# Shaping a minibinder against a Bacillaceae DUF2777 protein

Our target, a DUF2777 domain-containing protein from Bacillaceae: MSNIFRSNILKSQKRSYSEGTALFEEDTWFFFEIDAEEESELEFYLNHELKVYRDGEWMTGVLLEDGILVTPYERIRIENGDRIQIKKNILYSLENLLEEISDDAFHQFTTALNNLGYSIYDSIFCHNHLVFLGHQKIKEGVNFITFDNGVEVCAVQHHFTYYKKKRDRFEFTLSTGRRIVIESFNM

Our starting binder, 66 residues long: LKEELAEIEAIENPEYRRLKRNVLEVTLERFPGMSEGEQIAIMARFQDLLVDVAERDREEARARRQ

The site centred on target strands containing I124–H127, F144–T146 and V153–Q157, flanked by helical Y92 and F132. The binder's first helix lay against target Y92, its second crossed F125, and its third ran from V142 to V153.

All structures and binding effects here were computed, and none was measured. Each variant was compared with the parent, the best design up to that point. Changes were always in the binder, and their contact partners in the target.

## 1. A44L and E55Y

With A44L and E55Y, the modelled interface deteriorated. A44 had only grazed target F144 and Q157, while E55 had hydrogen-bonded to S175 and the V153 backbone. The variant could not be placed reliably. Tyrosine may have been too bulky for that polar spot, but leucine could also have crowded the interface.

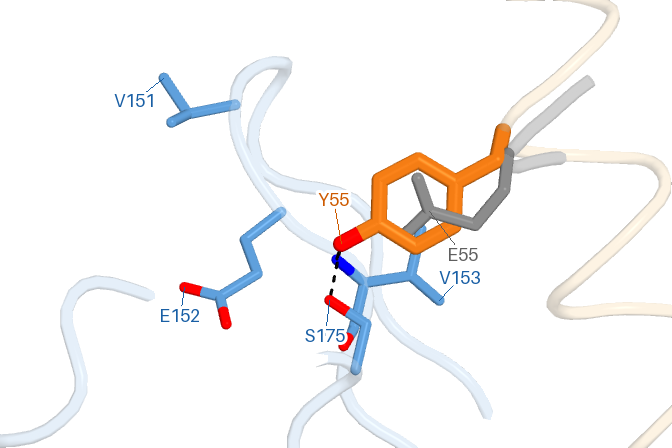
E55Y beside target V153 and S175, with the old side chain gray, the new one orange and target residues blue. Throughout, dashed lines are the polar contacts of just the one model drawn; a bond that most other predictions lack is treated as absent in the text.

## 2. E3M and R58F

Combining E3M with R58F was predicted to weaken binding greatly. E3 had rested against target Y92. R58 had formed a salt bridge with D148 and a hydrogen bond to the G150 backbone, neither of which a phenyl ring can supply. That loss is a plausible cause, although the new pose was uncertain.

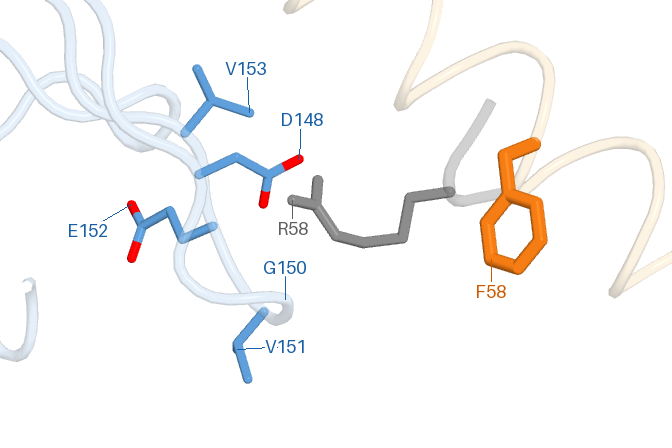
R58F laid onto the parent's pose, near target D148 and G150.

## 3. M43L and R58L

The variant carrying M43L and R58L was predicted to bind more weakly. Again the arginine's charge was gone, and no dependable pose emerged. M43 had nestled among target F125, H127 and F144, where a flexible methionine may fit better than a branched leucine.

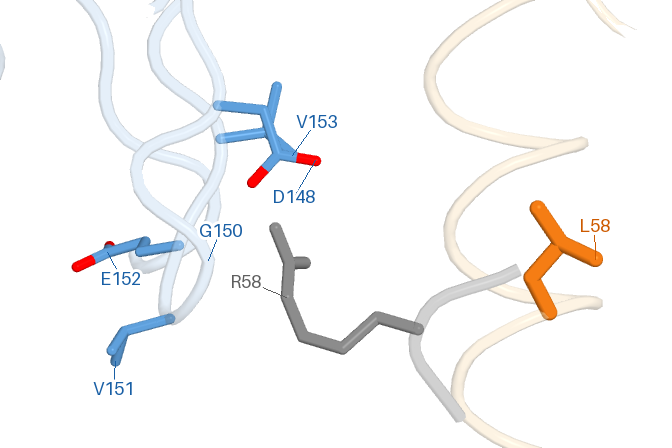
R58L laid onto the parent's pose, near target D148 and G150.

## 4. V23M and Q47K

V23M and Q47K made the modelled interface much worse. V23 had touched target F125. Q47 had hydrogen-bonded to T146 and the backbones of I145 and V156. An amide both donates and accepts hydrogen bonds, whereas lysine only donates and brings a charge, which may explain why no clear pose remained.

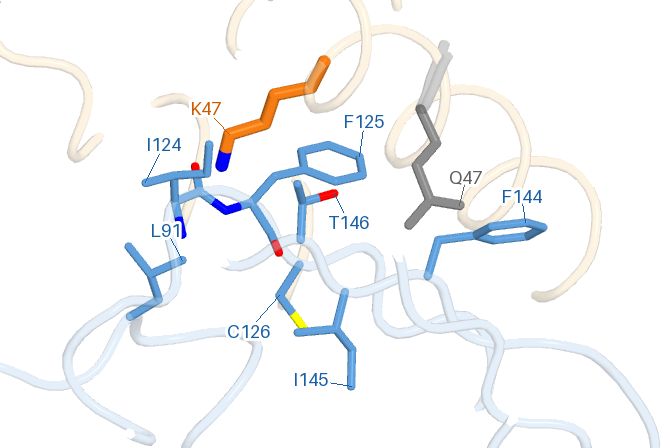
Q47K laid onto the parent's pose, near target F144, I145 and T146.

## 5. E4Q and K20M

After E4Q and K20M, predicted binding was essentially unchanged. Position 4 traded target Y92 for a glancing contact with F132. Methionine at 20 leaned on F125 as lysine had, while binder M43 lost touch with that ring. We stayed with the starting design.

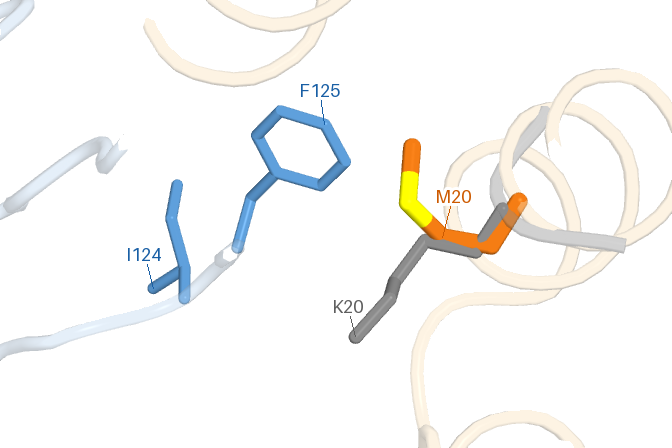
K20M beside target I124 and F125.

## 6. A10I and E36Q

With A10I and E36Q, the modelled interface improved greatly. Alanine had made no lasting contact, but I10 lay against target F125. E36 had merely brushed target H129, E140 and G141; Q36 hydrogen-bonded to the E140 backbone. Isoleucine favors strands, and a neutral amide avoids repulsion from E140, so either could have helped.

The pose also shifted. Binder E3 and E4 left target Y92, L5 and A6 reached H129, and a short binder strand ran alongside I124–C126. Both changes were carried forward.

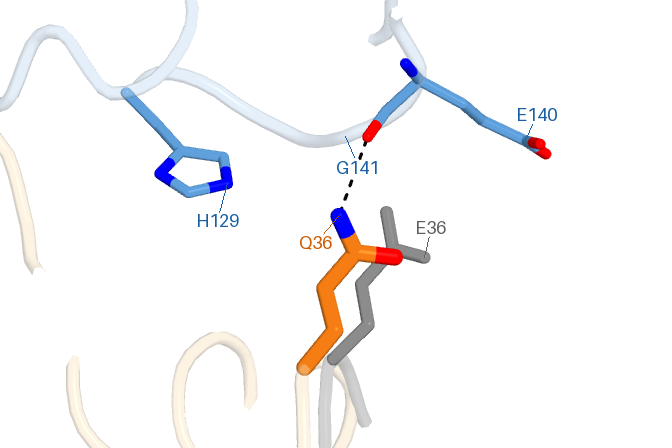
E36Q near target H129, E140 and G141.

## 7. I11M and I40L

Much weaker binding was predicted for I11M with I40L. I11 had lain against target I124 and paired with its backbone, while I40 had covered V142. Both replacements remained hydrophobic, yet the pose became uncertain. Perhaps isoleucine's branched shape mattered at one or both positions.

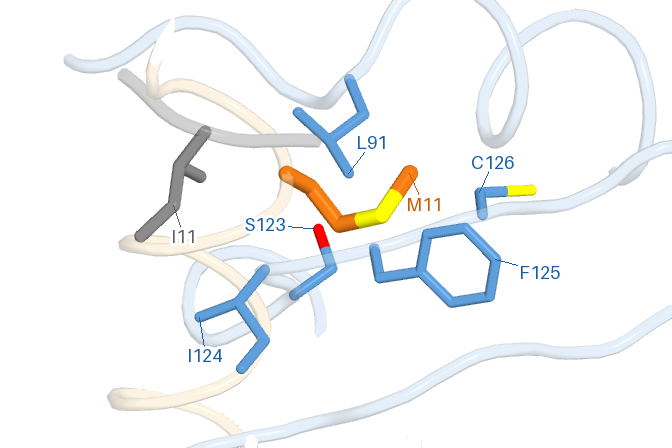
I11M laid onto the parent's pose, near target I124 and F125.

## 8. E7L and E9R

The modelled interface deteriorated under E7L and E9R. E7 had hydrogen-bonded to target N96 and paired with the N128 backbone. E9 had paired with C126 and hydrogen-bonded to the backbones of Y92 and S93. In the shifted pose, neither replacement held a contact. Glutamate can accept bonds from backbone NH groups, a role that arginine probably could not fill.

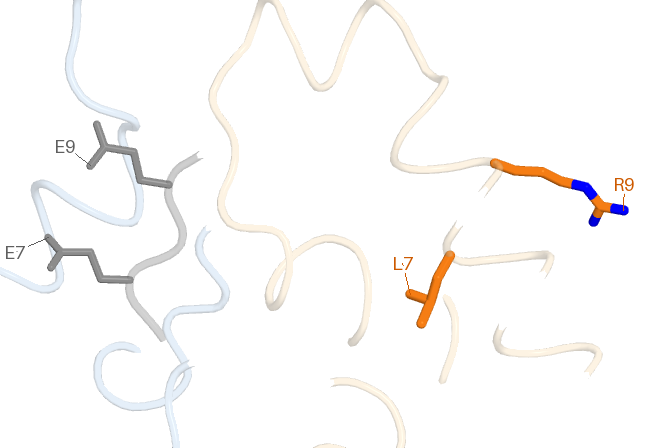
E7L and E9R, with the parent laid onto the new pose and no target residue close enough to draw.

## 9. I8L, E9R and I10P

Together, I8L, E9R and I10P were predicted to bind far more weakly. I8 had touched target F125 and H127, and I10 had touched F125. All three positions disengaged as the pose shifted, although binder Y16 and K20 regained I124 and F125. Proline suits strands poorly, so it may have compounded the loss of E9.

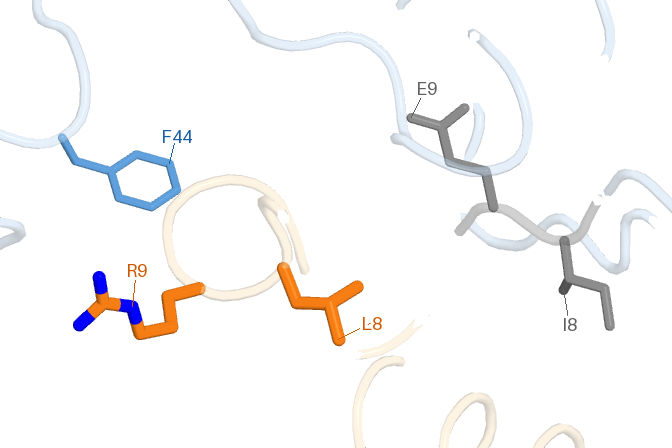
E9R and I8L near target F44, with the parent laid onto the new pose.

## 10. A6W and R64N

A6W and R64N brought a steep decline in the modelled interface, leaving no trustworthy pose. A6 had sat against target H127 and H129, perhaps with too little room for tryptophan. R64 had formed a salt bridge with target E37, which neutral asparagine cannot do.

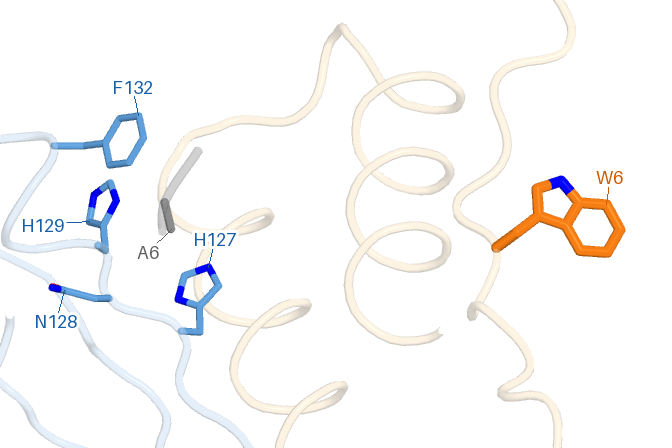
A6W laid onto the parent's pose, near target H127, H129 and F132.

## 11. L5M, E7Q and Q47L

For L5M, E7Q and Q47L, predicted binding fell sharply. L5 had bonded to target H129 through its backbone, and E7 had engaged N96 and N128. Those changes were chemically mild, whereas leucine at 47 could not reproduce the hydrogen bonds to I145, T146 and V156. That made Q47L the likeliest suspect, though the unresolved pose could not confirm it.

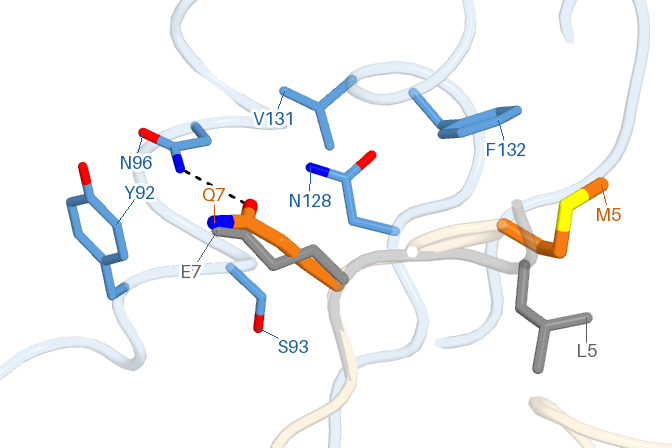
E7Q and L5M near target Y92, N96, N128 and F132.

## 12. M43E, F46A and A54S

The modelled interface deteriorated severely with M43E, F46A and A54S. M43 and F46 had both met target F125, while A54 had scarcely reached D148 and V153. Putting a charge among aromatic rings while removing a neighboring ring probably undermined the hydrophobic centre. No reliable placement was found.

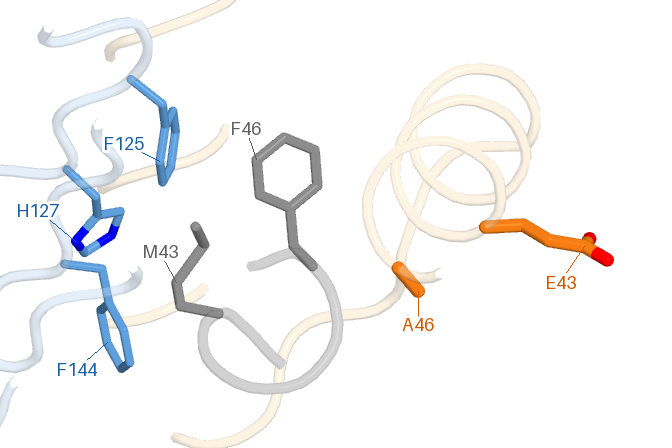
M43E and F46A laid onto the parent's pose, near target F125, H127 and F144.

## 13. I40R and R58H

This variant, with I40R and R58H, was predicted to bind much more weakly, and its pose was undefined. Arginine put a charge where I40 had covered nonpolar target V142. Histidine, shorter and mostly neutral, was unlikely to preserve R58's salt bridge to D148.

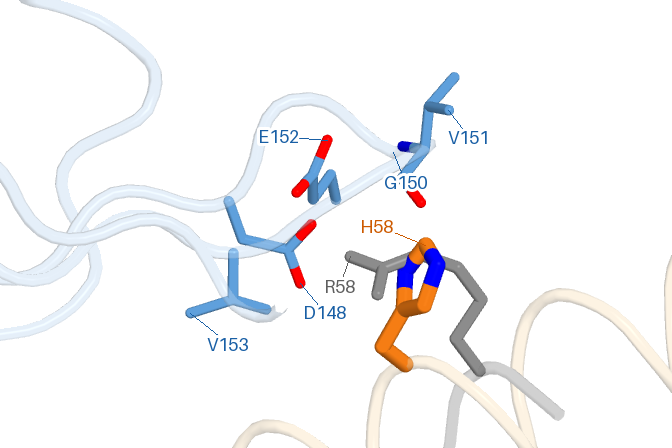
R58H laid onto the parent's pose, near target D148 and G150.

## 14. K2L, E7N and K20L

With K2L, E7N and K20L, the binder was predicted to bind far more tightly. Position 2 made no lasting contact before or after. N7 gave up target Y92, S93 and N96, but kept its backbone pairing with N128 and settled against that residue. L20 reached F125, which lysine had not done in the parent. Elsewhere, binder I40 gained F144, while L5 and A6 lost their contacts.

Better burial of the target's aromatic rings may have helped, but no change was isolated, and methionine at 20 had brought no gain in variant 5. All three changes were carried forward.

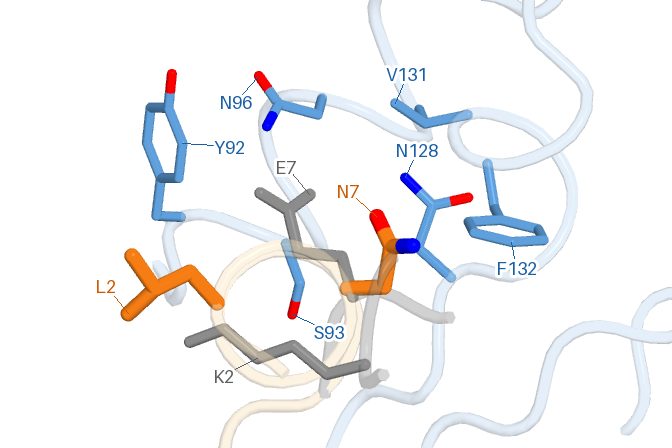
E7N and K2L near target Y92, N96, N128 and F132.

## 15. F31M and Q36E

F31M and Q36E left the modelled interface far poorer, without a credible pose. Binder F31 had made no lasting target contact, though it may have supported the fold. Q36 had hydrogen-bonded to target H129 and the E140 backbone. Restoring a negative charge beside E140 was plausibly costly, consistent with variant 6.

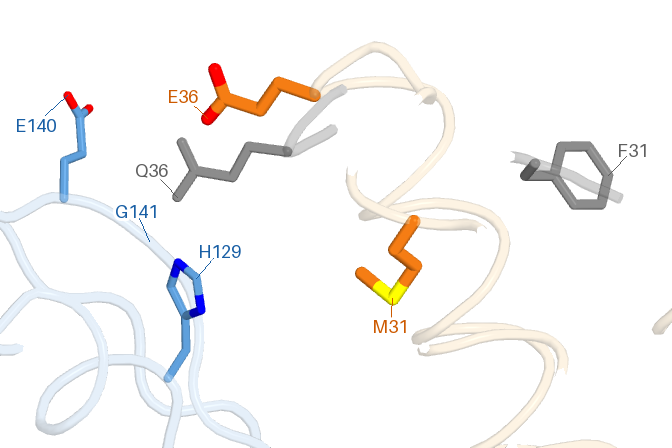
Q36E and F31M laid onto the parent's pose, near target H129, E140 and G141.

## 16. I8V, E9D and R58Q

Predicted binding weakened greatly with I8V, E9D and R58Q. The binder adopted a different pose, in which the shorter V8 and D9 held no contacts. Q58 only skimmed target T176, without the D148 salt bridge. Aspartate kept the charge at 9, so reach may matter there too, although the other changes clouded that reading.

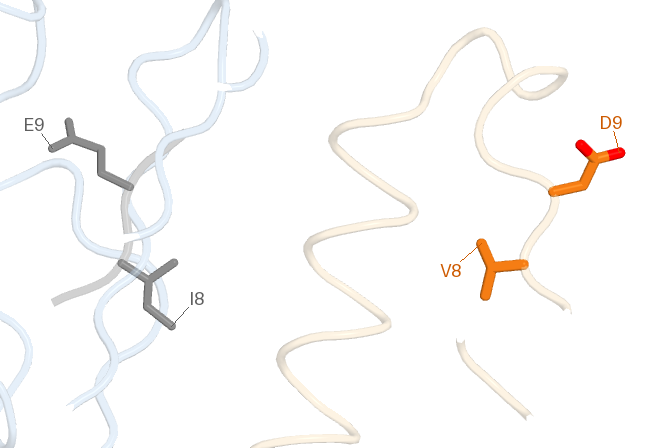
E9D and I8V, with the parent laid onto the new pose and no target residue close enough to draw.

## What this target wants

The best design was variant 14, carrying K2L, E7N, A10I, K20L and E36Q. It had a confidently modelled interface and was predicted to bind far more tightly than the start.

Its sequence: LLEELANIEIIENPEYRRLLRNVLEVTLERFPGMSQGEQIAIMARFQDLLVDVAERDREEARARRQ

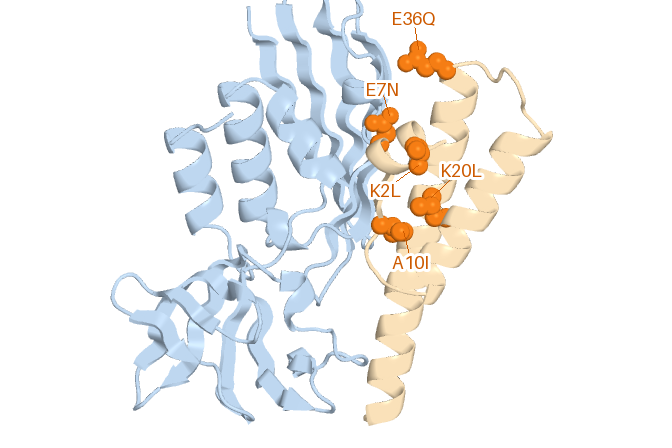
The final complex, with the target pale blue, the binder pale orange and side chains differing from the start as orange spheres.

Changes always came in groups, so preferences at single positions remain inferences. The predictions favor backbone pairing from binder positions 7, 9 and 11 to target N128, C126 and I124, with glutamate at 9 reaching the Y92 and S93 backbones. They favor hydrophobic cover for target F125 from binder I8, I10, L20, F46 and L50, and for F144 from I40 and M43.

The polar anchors were neutral amides at binder 36 and 47, glutamate at 55 facing target S175, and arginine at 58 facing D148. The predictions argue against charges at 40 or 43, an acid at 36, proline or shortened side chains in the strand, and replacing those anchors with groups unable to make the same bonds.